# A nanobody against a CPCC domain, one side chain at a time

Let us begin with a tryptophan. It sits on a strand of our target, a cysteine-rich CPCC domain-containing protein from Burkholderiaceae, in a site rich in acidic residues and glycines. Our binder is a nanobody that gathers several side chains around its ring. Nothing here is measured in a lab: the structures are predicted, and each outcome is called from a computed score.

Here is the target: MDLEYQCNCCDYFTVDARGEWEICPVCFWEDDGFGLDDLDSWSGANHGLTLRQARANFARIGACCEAMRSKVLPVEERGRYRYVPRQV

And here is the starting nanobody: QLQLVESGGGLVQAGGSMRLSCAASRNFDNYYMGWHRQAPGKQRELVAKIEGGVTYYADSVKGRFTISRDNTKNTVYLQMNSLKVEDTAVYYCAALDDDTRELYWGQGTQVTVSS

Backbone model:
């Protein structure tokens, strides 16, 4: 799949409308619109996580947070989405 | 069910100001609130969001628009200053109950900015 918007947590293209609270299937970040220009604001929809925290979590455990590890798309299934890693 | 009703839209000259209101049909203390807009022929886009007192603004409106809420009136506002023709759109109020994940949209209010 090649959706229009890149998830700001995991950098997979998994979002079809920015800021409408869609859940990224790869990392389970809820897209409330915070972007890479605001890494340190607390996201209410993501229970107080910041994007900085969530991106670090994804790099470490493959999910936006520990609680979502059991819900995320298995690593072997992620290839159906386009992935373009971004430096933050 | 939560119903959202936007008001305050209309015609305004570029450089002008306008305040939109979105009244909720019941207490919305536990809801996250946002404003989105859709210009003709364009995809709906996020304008502003308020979640637990933390605000977010799209780059195109930063410094010009302010979202606020008054829980005693069950109303969220969008104060729009320094309006530009490119701000012309239907503006929608959105509310999310994070516990149930129920998402509600208002009917929209038209904002038209003339040059």
């Amino acid at each position: 799949m090649d959706l229009e918007y890149q998830c700001n947590c995991c950098d997979y293209f998994t979002v079809d409308a920015r800021g409408e609270w869609e859940i990224c299937p790869v990392c389970f970040w809820e897209d409330d619109g915070f972007g890479l220009d605001d890494l340190d604001s607390w996201s209410g929809a993501n229970h107080g996580l910041t994007l900085r925290q969530a991106r670090a979590n994804f790099a470490r455990i493959g999910a936006c947070c520990e609680a979502m590890r059991s819900k995320v798309l298995p690593v072997e299934e992620r290839g159906r989405y386009r992935y373009v890693p971004r430096q933050v | 069910q939560l119903q959202l009703v936007e008001s305050g839209g209309g015609l305004v000259q570029a450089g002008g100001s306008m305040r939109l209101s979105c009244a909720a049909s019941r207490n919305f203390d536990n809801y996250y609130m946002g404003w989105h807009r859709q210009a003709p022929g364009k995809q709906r886009e996020l304008v502003a969001k308020i979640e637990g007192g933390v605000t977010y603004y799209a780059d195109s409106v930063k410094g010009r628009f302010t979202i606020s809420r008054d829980n005693t009136k069950n109303t969220v506002y969008l104060q729009m200053n320094s309006l530009k023709v490119e701000d012309t759109a239907v503006y929608y109020c959105a509310a999310l109950d994070d516990d149930t994940r129920e998402l509600y949209w208002g009917q929209g209010t038209q904002v038209t900015v003339s040059s």

We number each chain sequentially, without an antibody scheme, which makes that tryptophan Trp21. The nanobody meets it with Tyr32 from CDR1, Lys49 and Glu51 from CDR2, and Ala94, Leu96, Arg101 and Leu103 from CDR3. CDR2 also reaches the target loop carrying Gly33 and Phe34.

We compare each variant with the template, meaning the best design so far.

## Tyr56→Asn

We start with Tyr56→Asn in CDR2, and predicted binding is much stronger. The tyrosine lies against target Gly33 and Phe34, with a hydrogen bond to the Gly33 backbone. The smaller asparagine stays against Phe34 but bonds to the backbone of target Trp42.

The neighbours adjust. Binder Leu46 and Lys49 now reach target Phe34, and binder Val54 meets Trp42, while binder Tyr32 lets go of target Gly44 and binder Glu51 stops pressing on target Asp32. Plausibly, a short amide lets CDR2 settle better against both target loops. This variant becomes the template.

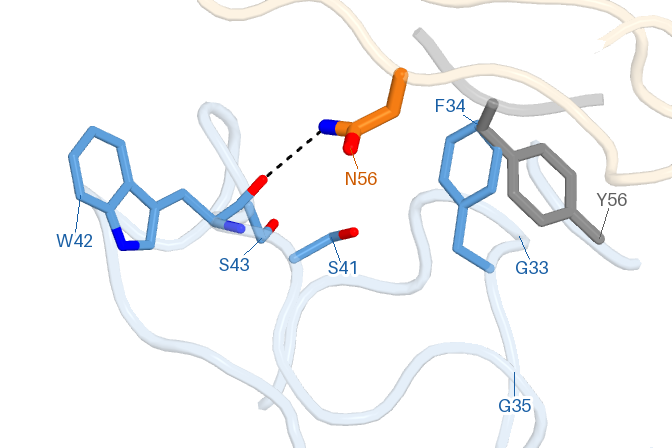
Tyr56→Asn, with the old side chain in gray, the new one in orange, and target residues including Gly33, Phe34 and Trp42 in blue. Dashes in these pictures mark polar contacts in a single prediction; the discussion ignores those that don't recur across predictions.

## Ala95→Tyr

In CDR3, Ala95→Tyr is expected to hurt badly. The alanine only grazes target Trp21, and with tyrosine the complex cannot be modelled reliably. Perhaps the large ring disturbs the adjacent binder residues that rest on Trp21, though we have no contacts to show it. We keep alanine.

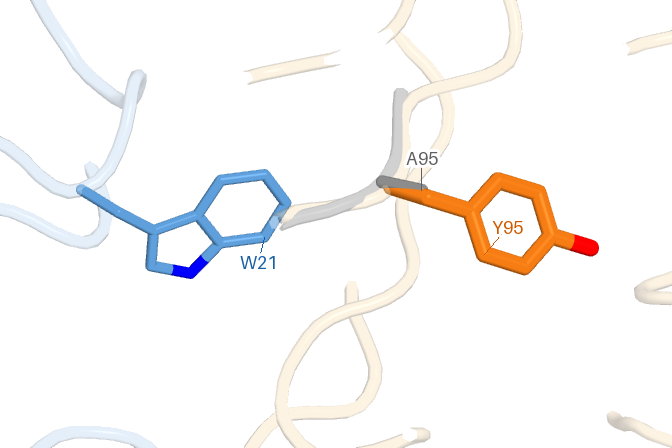
Ala95→Tyr, laid onto the template's pose, beside target Trp21.

## Leu96→Val

One position along, Leu96→Val gives lower predicted affinity. Both side chains touch target Trp21, so the contacts alone do not explain the difference. Valine is shorter and branches nearer the backbone, and it may fit the ring less snugly. Leucine stays.

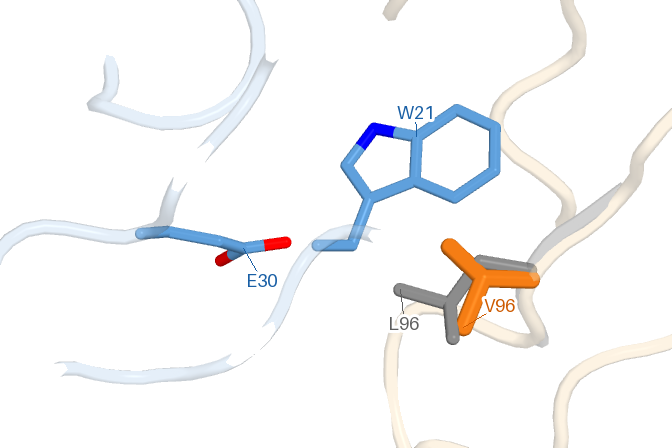
Leu96→Val near target Trp21 and Glu30.

## Leu96→Ile

What about the isomer? Leu96→Ile is far inferior by the score. Where leucine rests on target Trp21, isoleucine leaves the nanobody's placement uncertain. The two are equal in size, so shape is the likely issue: isoleucine, like valine, branches at the beta carbon.

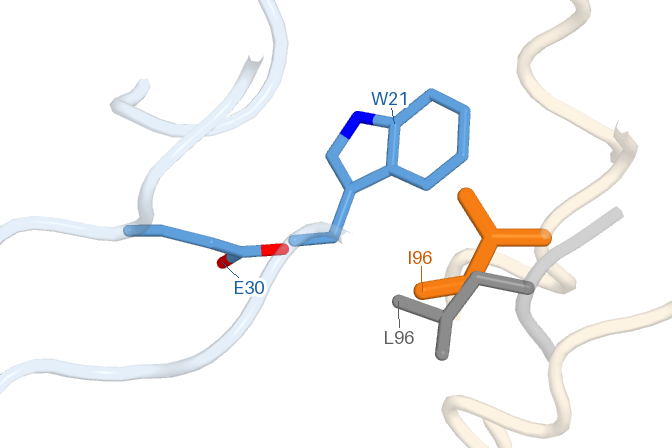
Leu96→Ile with target Trp21 and Glu30.

## Tyr32→Arg

Over in CDR1, Tyr32→Arg makes predicted binding much weaker. The tyrosine touches target Trp21 and Ala45. Arginine keeps Trp21, gives up Ala45 and forms a salt bridge with target Glu30.

But consider CDR2. Binder Lys49 gains contact with target Gly19 yet loses its hydrogen bond to the backbone of target Asp32, and binder Glu51 loses its bonds to the target backbone at Gly44 and Ala45. The new charge pair apparently cannot repay those losses, and we keep tyrosine.

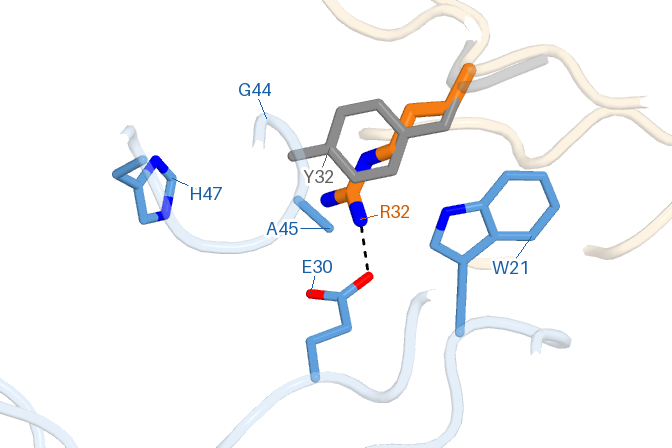
Tyr32→Arg among target Trp21, Glu30, Gly44, Ala45 and His47.

## Val54→Glu

With Val54→Glu in CDR2, predicted affinity is far lower. The template's valine nestles against target Trp42 and Gly44, whereas the glutamate variant yields no trustworthy complex. A likely reason is the cost of taking a polar group out of water at a spot that suits a nonpolar one, especially an acid facing an acidic target.

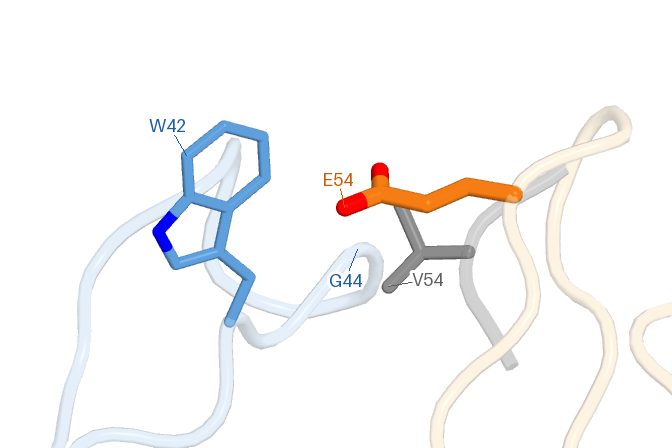
Val54→Glu beside target Trp42 and Gly44.

## Glu51→Met

Also in CDR2, Glu51→Met is expected to hurt a great deal. The glutamate lies near a like charge, target Asp32, which might look like a flaw. Yet it hydrogen-bonds to target Trp21 and to the backbone of Gly44 and Ala45. Methionine cannot reproduce that network, and no dependable binding arrangement emerges. Those bonds seem to be worth more than any repulsion costs.

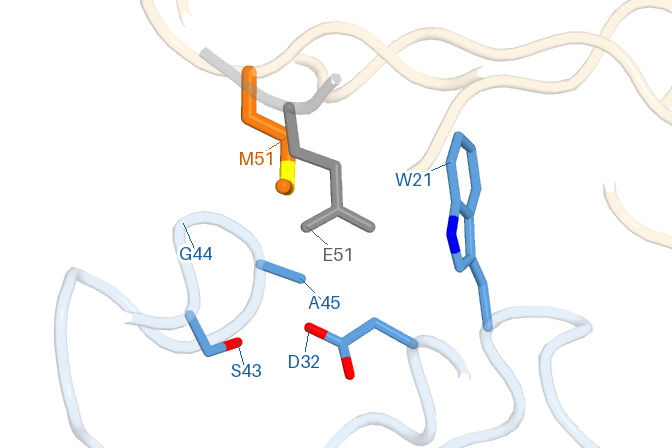
Glu51→Met with target Trp21, Asp32, Gly44 and Ala45.

## Val54→Asn

Val54→Asn puts a neutral amide in CDR2, and by the score it is greatly inferior. Asparagine still touches target Trp42 and even adds a hydrogen bond to its backbone, but valine's contact with target Gly44 is gone. Together with the glutamate variant, this suggests that compact nonpolar packing matters more here than an extra polar bond.

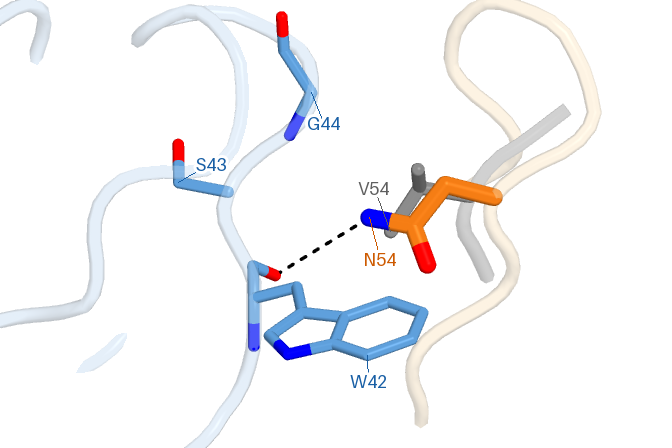
Val54→Asn next to target Trp42, Ser43 and Gly44.

## Asn56→Gln

Now we lengthen a CDR2 side chain by one methylene, Asn56→Gln, and predicted binding becomes far weaker. Asparagine touches target Phe34 while bonding to the Trp42 backbone. Glutamine offers the same amide, yet the prediction cannot settle on a complex. We can infer that reach matters as well as chemistry.

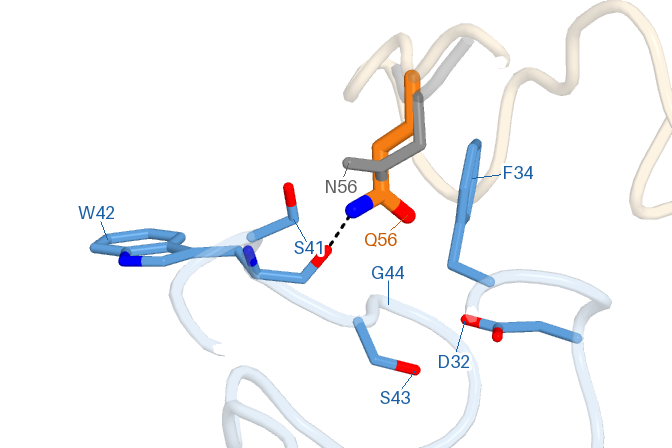
Asn56→Gln amid target residues including Phe34, Ser41 and Trp42.

## Lys49→Phe

Predicted affinity is much lower for Lys49→Phe, at the start of CDR2. Lysine does double duty: it lies along target Trp21, Asp32 and Phe34, and it donates hydrogen bonds to the target backbone at Gly19 and Asp32. With phenylalanine, the binding mode is unresolved. The ring has no donor and is wider, and either difference could be responsible.

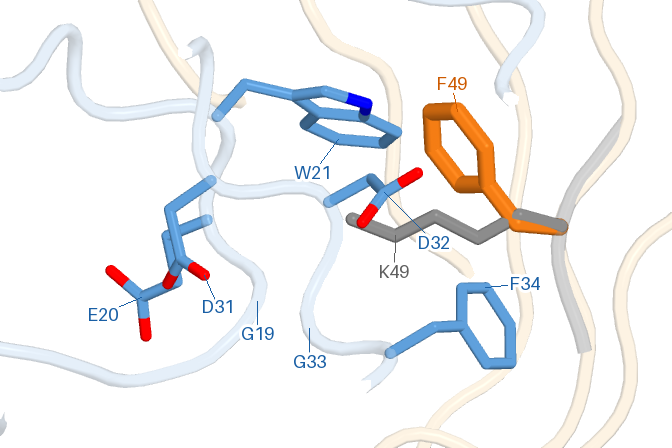
Lys49→Phe, laid onto the template's pose, with target Gly19, Trp21, Asp32 and Phe34.

## Leu96→Asp

Back in CDR3, Leu96→Asp is expected to hurt severely. Leucine presents hydrocarbon to target Trp21, while the aspartate variant has no reliable placement. Aspartate branches where leucine does, but its charge is probably unwelcome against the ring, with target Glu30 in the vicinity.

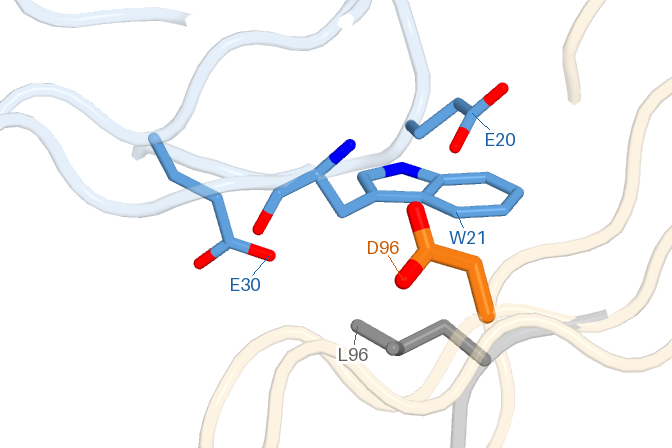
Leu96→Asp, laid onto the template's pose, near target Glu20, Trp21 and Glu30.

## Leu96→Tyr

An aromatic at the same position, Leu96→Tyr, comes out far inferior by the score. You might imagine ring stacking taking over from leucine's contact with target Trp21, but no convincing complex appears. Across these substitutions, the position seems to need leucine's particular combination of size, shape and hydrophobicity.

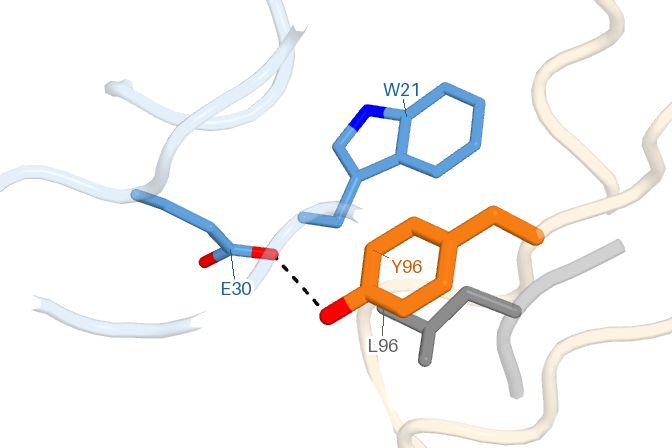
Leu96→Tyr alongside target Trp21 and Glu30.

## Asn56→Val

Asn56→Val, in CDR2, leaves predicted binding much weaker. Valine keeps the contact with target Phe34, but its side chain cannot bond to the Trp42 backbone. The nanobody shifts, and its framework loses ground: His36 leaves target Gly19, Leu46 leaves target Gly33, and Gln43 drops a hydrogen bond to target Glu4.

Tyrosine, glutamine and valine all trail asparagine, which fits a need for a polar group at just the distance to reach target Trp42.

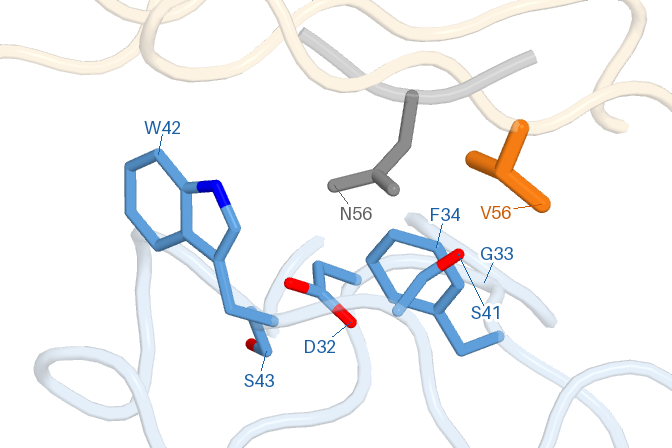
Asn56→Val with target residues including Gly33, Phe34 and Trp42.

## Gly34→Lys

In the nanobody's CDR1, Gly34→Lys sends predicted affinity sharply lower. The glycine makes only glancing contact with target Trp21, and the lysine variant cannot be positioned with any certainty. A positive charge may look attractive for an acidic target, but there is probably no room for a long side chain here.

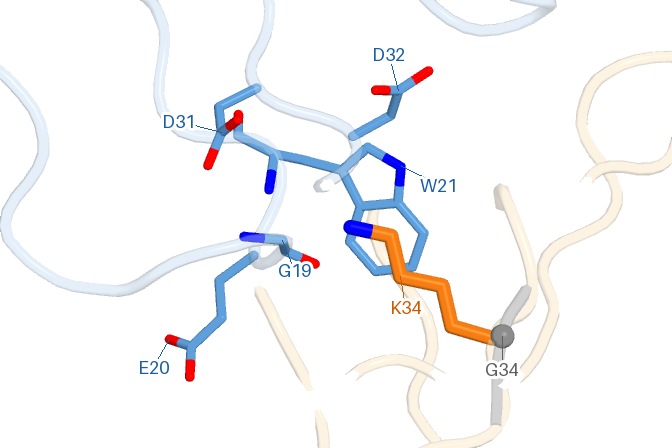
Gly34→Lys, laid onto the template's pose, near target Glu20, Trp21, Asp31 and Asp32.

## Met33→Pro

Next door in CDR1, Met33→Pro is expected to hurt greatly. Methionine hardly meets target Trp21, so lost contact does little to explain why the proline variant lacks a credible complex. Proline restricts the backbone and removes its amide hydrogen, which may distort the support for binder Tyr32. The template still carries only Tyr56→Asn.

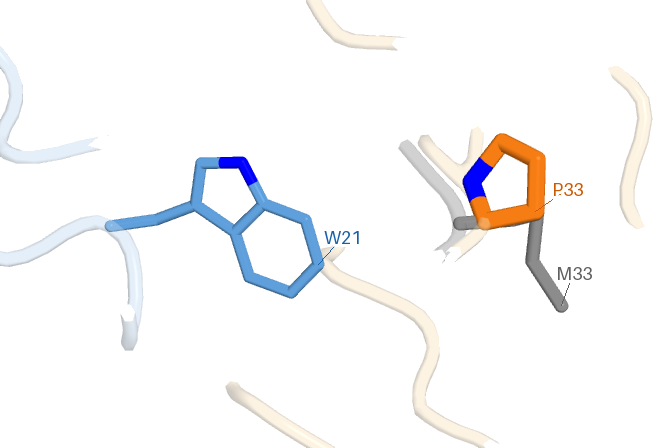
Met33→Pro, laid onto the template's pose, beside target Trp21.

## Ala58→Ile

At the far end of CDR2, Ala58→Ile gives higher predicted affinity. Both side chains merely brush target Phe34, and elsewhere binder Gln43 loses its hydrogen bond to target Glu4. The contacts do not account for the gain. We carry this change forward.

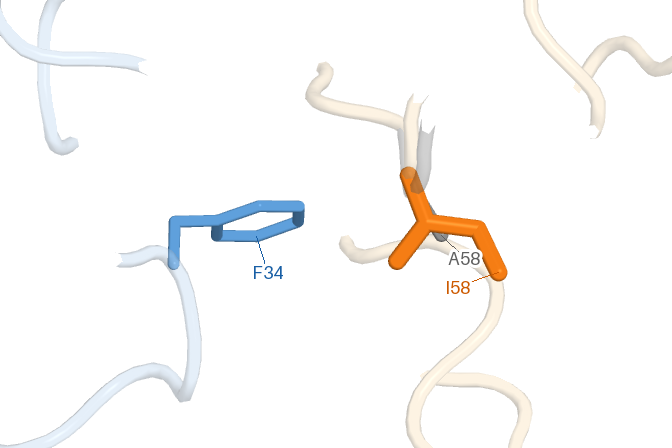
Ala58→Ile near target Phe34.

## Tyr56→Asn + Ala58→Ile

The best design of the series carries Tyr56→Asn + Ala58→Ile. Its predicted binding is far stronger than that of the starting nanobody, and its interface is modelled with confidence.

Here is its sequence: QLQLVESGGGLVQAGGSMRLSCAASRNFDNYYMGWHRQAPGKQRELVAKIEGGVTNYIDSVKGRFTISRDNTKNTVYLQMNSLKVEDTAVYYCAALDDDTRELYWGQGTQVTVSS

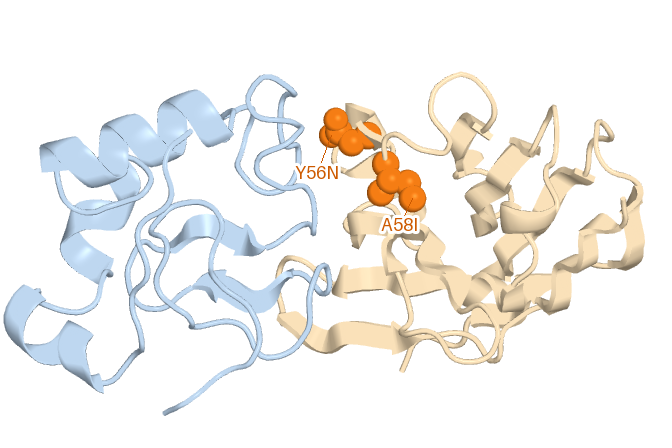
The whole complex, with the target in pale blue, the nanobody in pale orange, and the side chains from Tyr56→Asn + Ala58→Ile as orange spheres.

So what does this target want from a binder? The predictions favor a closely fitted enclosure for its Trp21, built from binder Tyr32, Lys49, Ala94, Leu96 and Leu103, with leucine preferred over every alternative tried at 96. They also favor side chains that hydrogen-bond to the target's loop backbones: lysine at 49, glutamate at 51 and the short amide of asparagine at 56. Compact, nonpolar valine suits binder position 54, and isoleucine is preferred to alanine at 58, for reasons we cannot see.

Around this core, binder Arg44, Lys62 and Arg101 form modelled salt bridges with target Glu20, Asp38 and Glu30 respectively, though no variant tests them.

The predictions argue against bulk at binder positions 34 and 95, proline at 33, and polar replacements at 54 or 96. They also discourage accepting a new salt bridge or hydrogen bond when it comes at the expense of the existing packing and backbone bonds.